# Mutating an antibody against a halobacterial output domain

The surface this antibody covers is a patch of β-strands and the loop that follows them, with a helix at one edge and a mixture of charged and hydrophobic side chains. It belongs to a halobacterial output domain-containing protein from Halogeometricum. All structures and outcomes described here are computed predictions, unverified by experiment.

Target sequence: MLPASIVSLVAELENVGVTEIPPLASAIDPDALVTLFDKPNASPSVLEFDYAGYRIVIKGDGNVHALEASPVELCNAD

Starting antibody variable domains: VH: QVQLQQSGTELVMPGASVKMSCKASGYDFEDFDIHWVKQRPGQGLEWIGSITPLLDRTSHNEKFKGKATLTVDESSSTAYMQLSSLTSEDSAVYFCSRADRPQRGWGYWGQGTSVTVSS VL: DIVLTQSPAILSVSPGERVSFSCRASQNIINYLHWYQQRTNESPRLIIKYASTLESGIPSRFSGSGSGTDFTLSINSVESEDIADYYCQQTLFWPLTFGGGTKLELK

The predicted pose of the binder on its target:
Amino acid sequence: MLPASIVSLVAELENVGVTEIPPLASAIDPDALVTLFDKPNASPSVLEFDYAGYRIVIKGDGNVHALEASPVELCNAD
Amino acid sequence: QVQLQQSGTELVMPGASVKMSCKASGYDFEDFDIHWVKQRPGQGLEWIGSITPLLDRTSHNEKFKGKATLTVDESSSTAYMQLSSLTSEDSAVYFCSRADRPQRGWGYWGQGTSVTVSS
Amino acid sequence: DIVLTQSPAILSVSPGERVSFSCRASQNIINYLHWYQQRTNESPRLIIKYASTLESGIPSRFSGSGSGTDFTLSINSVESEDIADYYCQQTLFWPLTFGGGTKLELK
Repeated sequence: MLPASIVSLVAELENVGVTEIPPLASAIDPDALVTLFDKPNASPSVLEFDYAGYRIVIKGDGNVHALEASPVELCNAD
Repeated sequence: QVQLQQSGTELVMPGASVKMSCKASGYDFEDFDIHWVKQRPGQGLEWIGSITPLLDRTSHNEKFKGKATLTVDESSSTAYMQLSSLTSEDSAVYFCSRADRPQRGWGYWGQGTSVTVSS
Repeated sequence: DIVLTQSPAILSVSPGERVSFSCRASQNIINYLHWYQQRTNESPRLIIKYASTLESGIPSRFSGSGSGTDFTLSINSVESEDIADYYCQQTLFWPLTFGGGTKLELK
């Protein structure tokens, strides 16, 4: 349910089929998502992760948002 | 019809603060960042910072930390920027903008708010 | 910070001529480079995103090319409505930065 909603949202935004975007498992464990949001009073208030070029945000009510991806910090080696 | 309507011209004294607004319409306000840009004549465009309304989270250009404060009011679909301790260096036009979904290019811009700090 | 260097500062051309704008990044930004047009007393207008993708509603005489550090915006036949300042912007790294701009004038 929740994993499928995330994949469908991204596929719709990309205007492609779900088989044309990376599998969700490459970004986050789908079974863990289901477990985290299974009980409303025990769900996190917010969960964020990067998937398919989007910043995915899931609120405690289970609503899924796909936001503009963030720029990165420059990281210098010593 | 995505629109960003900014507040009007500000004439202010040095040392004061000003708070300007960017009212969004035509889209789900919480799903897009609002970006703020400064433009002084002859110096081009400068990114001030961005705010994510869904999370009430800001990212600032280090140059503007302490100068610019970004906030949102989701109930009115409005983003705000407050500039503090104004000097003549703050005299500029200030824009708000929003990206195209899902891309990073900023396709929607407010009309700009002109701020003039009197000498 | 990523520095975007635009050259030249001013381009003076006649209507119908081809013109090219240069933007050079201080580090590799892949294709996270966008071009904006700004006419006098107006807001910036997105014209090219991701180095080469034409924004909807922008005339096809505009094109963009390049990747990595060297980027070019071109107008293949300049019209009077193209008189404006042109800015490049990178969005790969914090802080987000713009180039210094190139002013397009008609002779």

The prefixes H: and L: mark the antibody's heavy and light chains, and residues without a prefix belong to the target. Numbering runs sequentially along each chain and follows no antibody convention. Each variant is made from the best design so far and compared with it.

## L: threonine 91 to lysine and L: phenylalanine 93 to tyrosine

Both positions lie in CDR-L3, the third light-chain binding loop. L:Thr91 only grazes Pro71, while L:Phe93 rests against Val72 and Leu74.

Predicted affinity rises, and both mutations are carried forward. L:Lys91 forms a salt bridge with Glu68, H:Trp106 gains a hydrogen bond to the same glutamate, and L:Tyr93 preserves the hydrophobic contacts, although H:Arg104 leaves Ala69. Pairing the charge of Glu68 is a plausible cause, but neither mutation is tested alone.

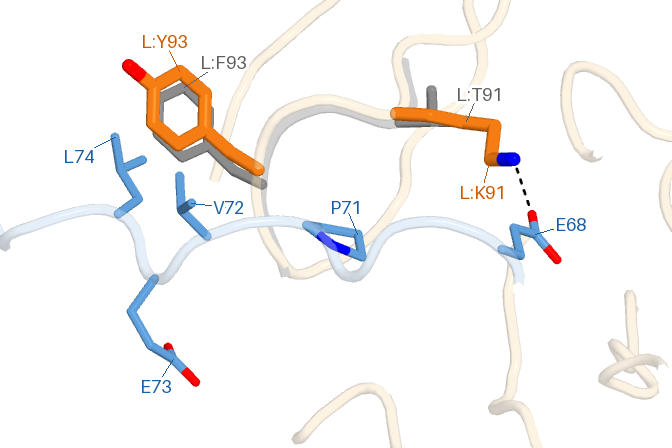
L: threonine 91 to lysine and L: phenylalanine 93 to tyrosine near Glu68, Pro71, Val72 and Leu74, with old side chains gray, new ones orange and target residues blue. Here and below, any dashes link polar atoms that lie close in one sampled model; the discussion ignores those that don't recur across predictions.

## H: glutamine 103 to glycine and H: tryptophan 106 to phenylalanine

In CDR-H3, H:Gln103 hydrogen-bonds to the backbone of Ala66 and Glu68 and lies against Leu67 and Glu68. H:Trp106 donates its hydrogen bond to Glu68.

This variant is predicted to bind worse and is set aside. Neither replacement holds a steady contact with the target. Glycine has no side chain and phenylalanine lacks the indole NH, so lost hydrogen bonds probably contribute, though the cost cannot be divided between the two.

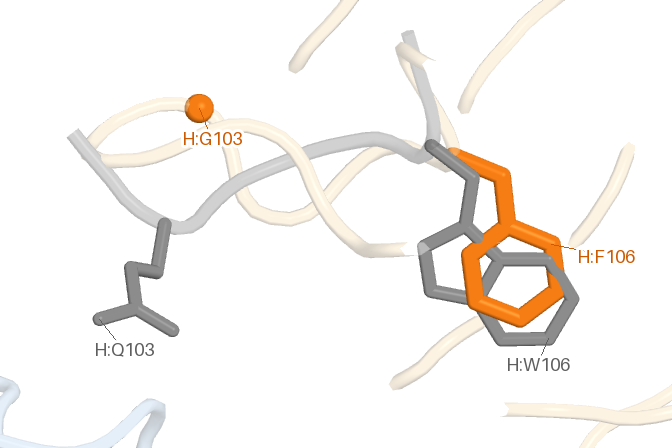
H: glutamine 103 to glycine and H: tryptophan 106 to phenylalanine, with the old binder laid onto the new pose and no target residue close enough to draw.

## H: leucine 54 to isoleucine

H:Leu54, in CDR-H2, nestles among Val57, Lys59, His65 and Leu67.

The model suggests that recognition of the target is essentially unchanged, and leucine stays. Isoleucine retains Lys59 and His65 but loses the other two, while elsewhere L:Gln27 meets Leu74. The site seems to tolerate a differently branched hydrophobic residue of the same size.

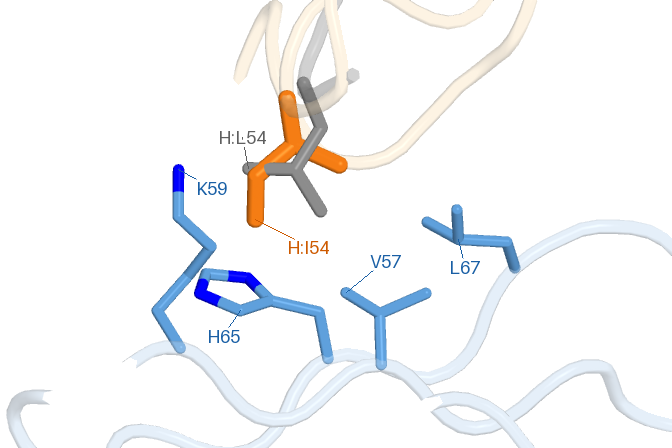
H: leucine 54 to isoleucine beside Val57, Lys59, His65 and Leu67.

## H: arginine 101 to glycine and L: tyrosine 93 to leucine

H:Arg101, in CDR-H3, leans on Leu13 in the target's helix. L:Tyr93 covers Val72 and Leu74.

The result is a predicted loss of affinity, and neither mutation is kept. H:Gly101 has no lasting target contact, although its neighbors pick up Ala69 and Tyr54. L:Leu93 still reaches both hydrophobic partners, but the framework residue L:Ile2 loses Leu74. Reduced packing at either site could be responsible.

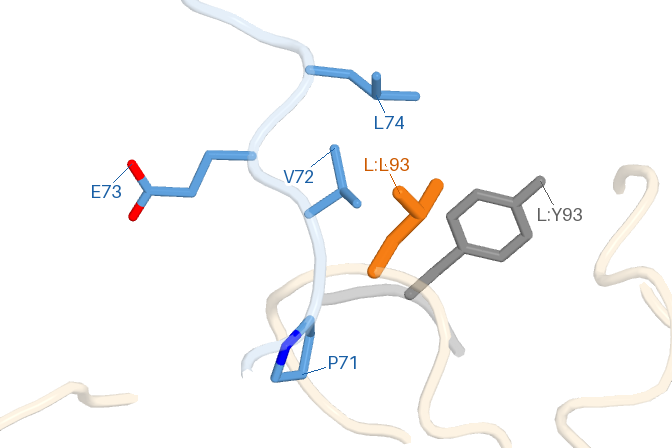
L: tyrosine 93 to leucine beside Pro71, Val72, Glu73 and Leu74.

## H: aspartate 33 to glutamate

H:Asp33, in CDR-H1, forms a salt bridge with Arg55 while sitting close to the like charge of Glu68.

In the prediction, this variant performs far worse than the best design so far and is discarded. H:Glu33 loses the salt bridge yet remains near Glu68. The hydrogen bonds from H:Thr52 to Arg55 and from H:Trp106 to Glu68 also disappear, as does the packing of L:Trp94 on Val72. One extra methylene apparently leaves the repulsion uncompensated and disturbs the surrounding network.

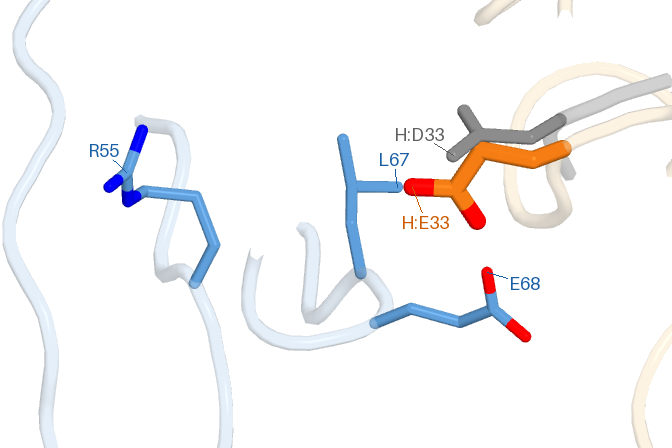
H: aspartate 33 to glutamate near Arg55, Leu67 and Glu68.

## H: arginine 57 to lysine and H: alanine 99 to arginine

H:Arg57, in CDR-H2, makes a salt bridge with Glu48. The small H:Ala99, in CDR-H3, touches Glu68.

Predicted affinity falls sharply, and both mutations are dropped. H:Lys57 keeps the salt bridge, and H:Arg99 keeps the Glu68 contact while adding a hydrogen bond to the Ala66 backbone. These contacts do not explain the loss. Crowding by the much larger residue at H:99 is one untested possibility.

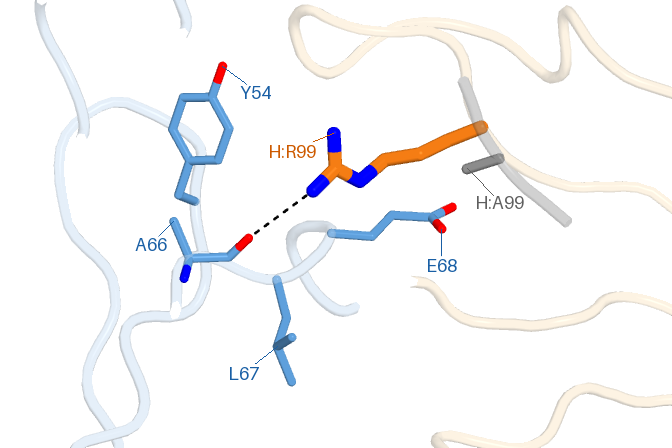
H: alanine 99 to arginine near Tyr54, Ala66, Leu67 and Glu68.

## H: proline 102 to aspartate

H:Pro102, in CDR-H3, sits against Leu13.

The variant is predicted to bind better and becomes the best design so far. H:Asp102 makes a backbone hydrogen bond to Tyr54, and the adjacent H:Gln103 now packs against Tyr54 and Ala66. Proline restricts the backbone and has no amide hydrogen, so its removal may let the loop settle closer. The benefit need not come from aspartate's charge.

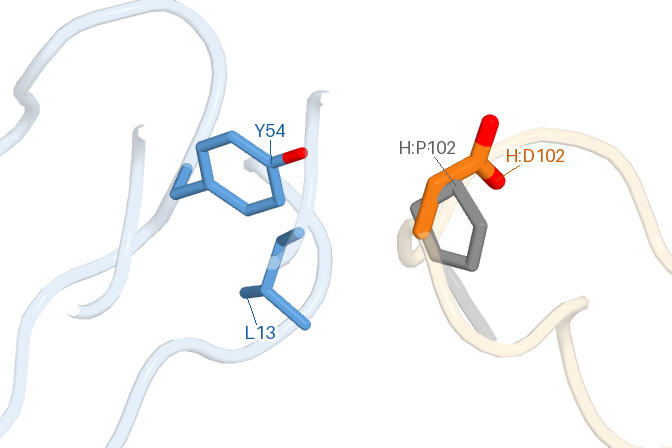
H: proline 102 to aspartate beside Leu13 and Tyr54.

## L: tyrosine 93 to leucine

This CDR-L3 mutation now appears alone, replacing the ring that lies over Val72 and Leu74.

The model suggests that it hinders recognition, so tyrosine remains. Leucine touches the same two residues, but L:Ile2 again loses Leu74, and H:Ala99 loses Glu68. A broad aromatic ring probably fills this patch better and supports neighboring contacts. The mutation may therefore account for at least part of the earlier loss alongside H:Gly101.

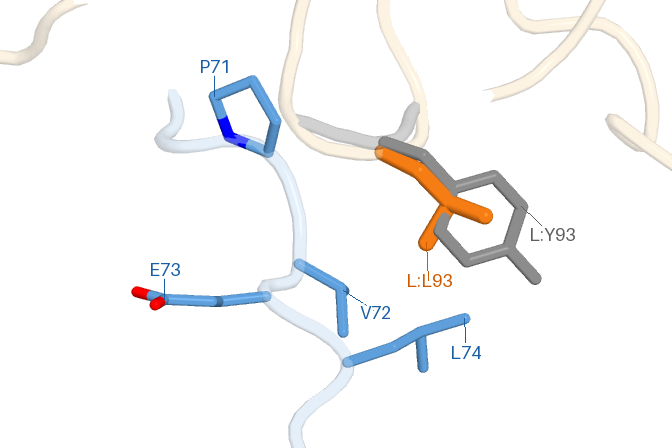
L: tyrosine 93 to leucine near Pro71, Val72, Glu73 and Leu74.

## H: leucine 54 to tyrosine and H: arginine 57 to serine

In CDR-H2, H:Leu54 contacts Val57, Lys59 and His65. H:Arg57 pairs with Glu48 and lies near the like-charged Arg55.

The outcome is a large predicted loss of affinity, and the variant is rejected. It cannot be placed reliably on the target, so its contacts are unknown. Tyrosine may be too bulky, and serine cannot form a salt bridge, but either explanation is conjecture.

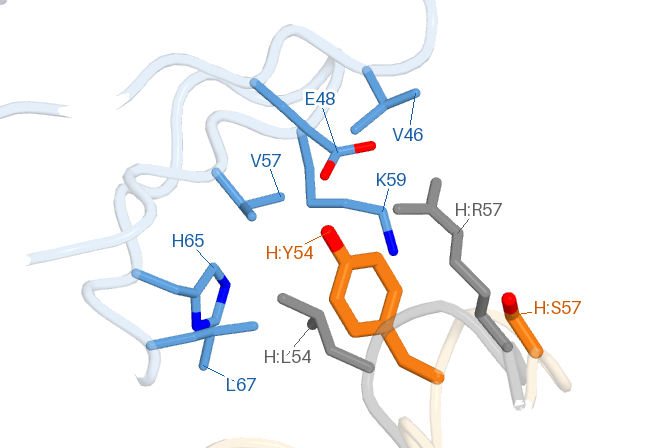
H: leucine 54 to tyrosine and H: arginine 57 to serine, laid onto the earlier design's pose near Glu48, Val57, Lys59 and His65.

## L: serine 52 to threonine

L:Ser52, in CDR-L2, has no steady contact with the target.

The variant is computed to perform on par with the best design so far and is not adopted. Threonine makes no steady contact either, so its added methyl group presumably has nothing to act on.

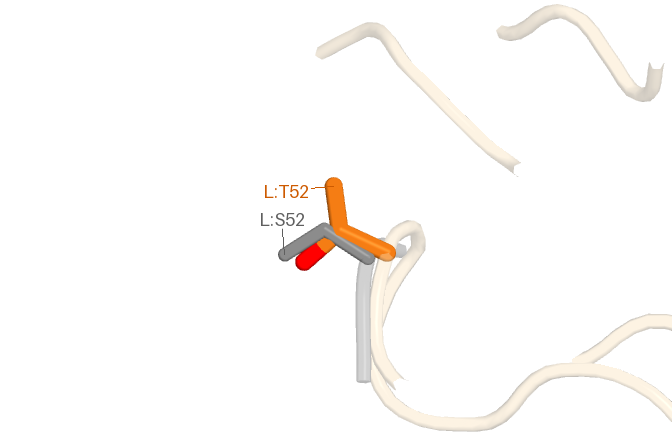
L: serine 52 to threonine, with no target residue close enough to draw.

## H: aspartate 100 to alanine and H: arginine 104 to lysine

Within CDR-H3, H:Asp100 has no regular partner on the target, while H:Arg104 now forms a salt bridge with Glu14.

Predicted affinity goes up, and both mutations are carried forward. H:Lys104 preserves the salt bridge and H:Ala100 has no steady contact, so the contacts leave the gain unexplained. Removing a negative charge near an acidic target might help, but neither mutation can be credited individually.

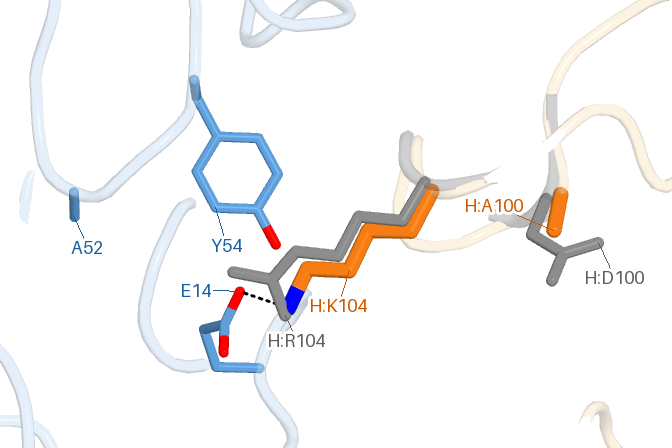
H: aspartate 100 to alanine and H: arginine 104 to lysine, with Glu14, Ala52 and Tyr54.

## H: glutamine 103 to arginine

H:Gln103 now lies along Tyr54, Ala66, Leu67 and Glu68, with hydrogen bonds to the backbone of Ala66 and Glu68.

The variant is expected to bind no differently, and glutamine is retained. Arginine keeps the Ala66 hydrogen bond and reaches Leu13, but gives up the Glu68 hydrogen bond and the packing on Ala66. Nearby, H:Arg101 gains a salt bridge with Glu12. Gains and losses appear to cancel.

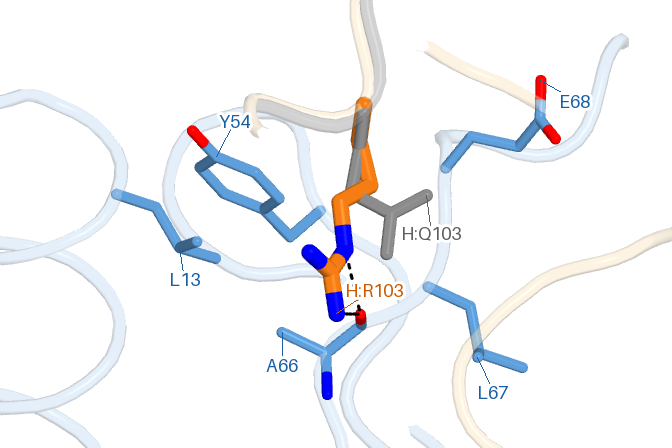
H: glutamine 103 to arginine among Leu13, Tyr54, Ala66, Leu67 and Glu68.

## H: aspartate 28 to threonine

H:Asp28, in CDR-H1, does not steadily touch the target.

The model suggests no real effect on recognition, and aspartate stays. Threonine likewise finds no partner. Removing a negative charge evidently does not help at every position.

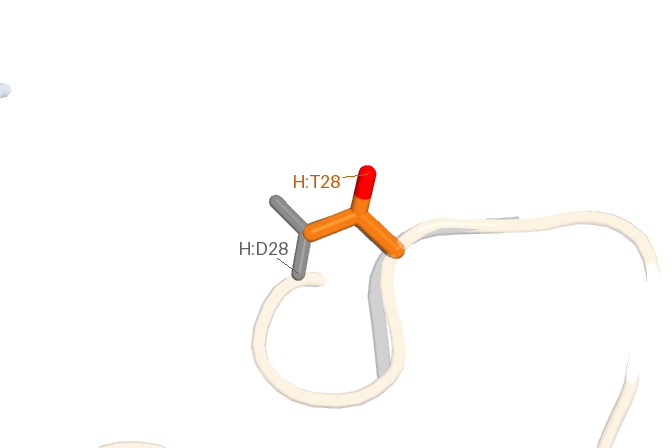
H: aspartate 28 to threonine, with no target residue near enough to show.

## H: aspartate 28 to threonine and H: glutamine 103 to arginine

This variant combines the two preceding mutations, replacing the unengaged H:Asp28 and the H:Gln103 that grips the backbone of Ala66 and Glu68.

Predicted affinity is again about level, and the pair is not kept. H:Thr28 remains unengaged, and H:Arg103 makes the same contacts as it does alone. The two show no sign of cooperating.

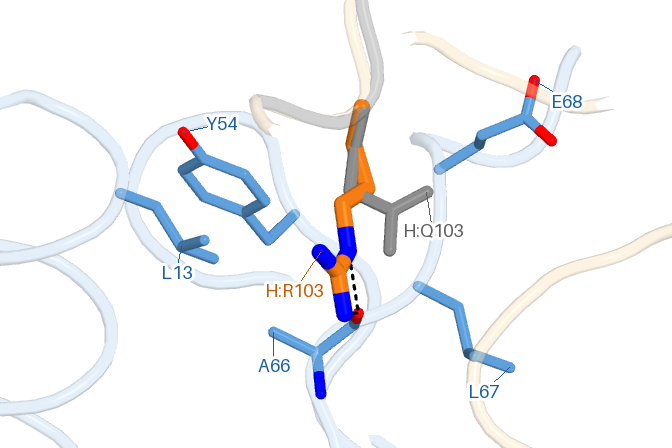
H: glutamine 103 to arginine beside Leu13, Tyr54, Ala66, Leu67 and Glu68.

## H: aspartate 33 to asparagine

H:Asp33 still bridges to Arg55 from its place near Glu68.

This variant is predicted to perform about as well as the best design so far, which stands unchanged. Asparagine only brushes Leu67 and Glu68. The salt bridge is gone, along with the hydrogen bonds from H:Thr52 to Arg55 and from H:Gln103 to Glu68. Relief of the repulsion with Glu68 may offset these losses. Glutamate, by contrast, loses the bridge but keeps the repulsion, which could explain its far poorer result.

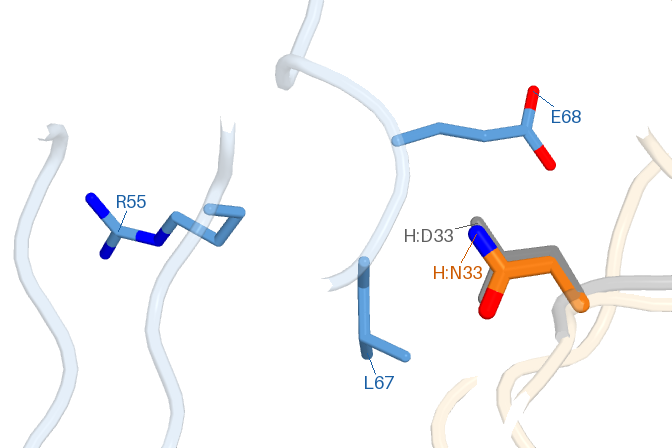
H: aspartate 33 to asparagine near Arg55, Leu67 and Glu68.

## What this target wants from a binder

The best design overall carries L:Lys91, L:Tyr93, H:Ala100, H:Asp102 and H:Lys104. It is predicted to bind far better than the starting antibody, with a confidently modelled interface.

Final sequence: VH: QVQLQQSGTELVMPGASVKMSCKASGYDFEDFDIHWVKQRPGQGLEWIGSITPLLDRTSHNEKFKGKATLTVDESSSTAYMQLSSLTSEDSAVYFCSRAARDQKGWGYWGQGTSVTVSS VL: DIVLTQSPAILSVSPGERVSFSCRASQNIINYLHWYQQRTNESPRLIIKYASTLESGIPSRFSGSGSGTDFTLSINSVESEDIADYYCQQKLYWPLTFGGGTKLELK

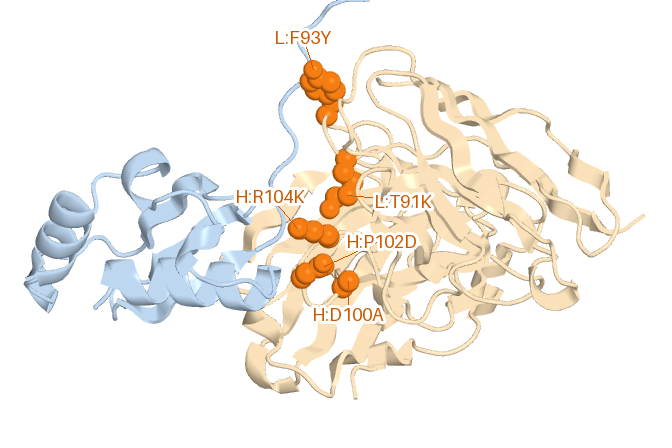
The final complex, with the target pale blue, the binder pale orange and side chains that differ from the start shown as orange spheres.

The predictions favor surrounding Glu68 with a positive charge and hydrogen-bond donors, here L:Lys91, H:His35 and H:Trp106. Along the neighboring backbone, they favor a long polar residue at H:103, either glutamine or arginine, preceded by aspartate rather than proline. Basic residues at H:57 and H:104 meet Glu48 and Glu14.

On the loop from Pro71 to Leu74, they favor an aromatic ring at L:93, alongside the packing and backbone hydrogen bonds of L:Trp94. The patch around Val57 and His65 accepts leucine or isoleucine at H:54. Between Arg55 and Glu68, H:33 fares best with a short side chain, aspartate or asparagine.

The predictions argue against glutamate at H:33, leucine at L:93 and stripping the donors from H:103 and H:106 together. They also disfavor H:Arg99 combined with H:Lys57, and H:Tyr54 combined with H:Ser57, though the responsible member of each pair is unknown.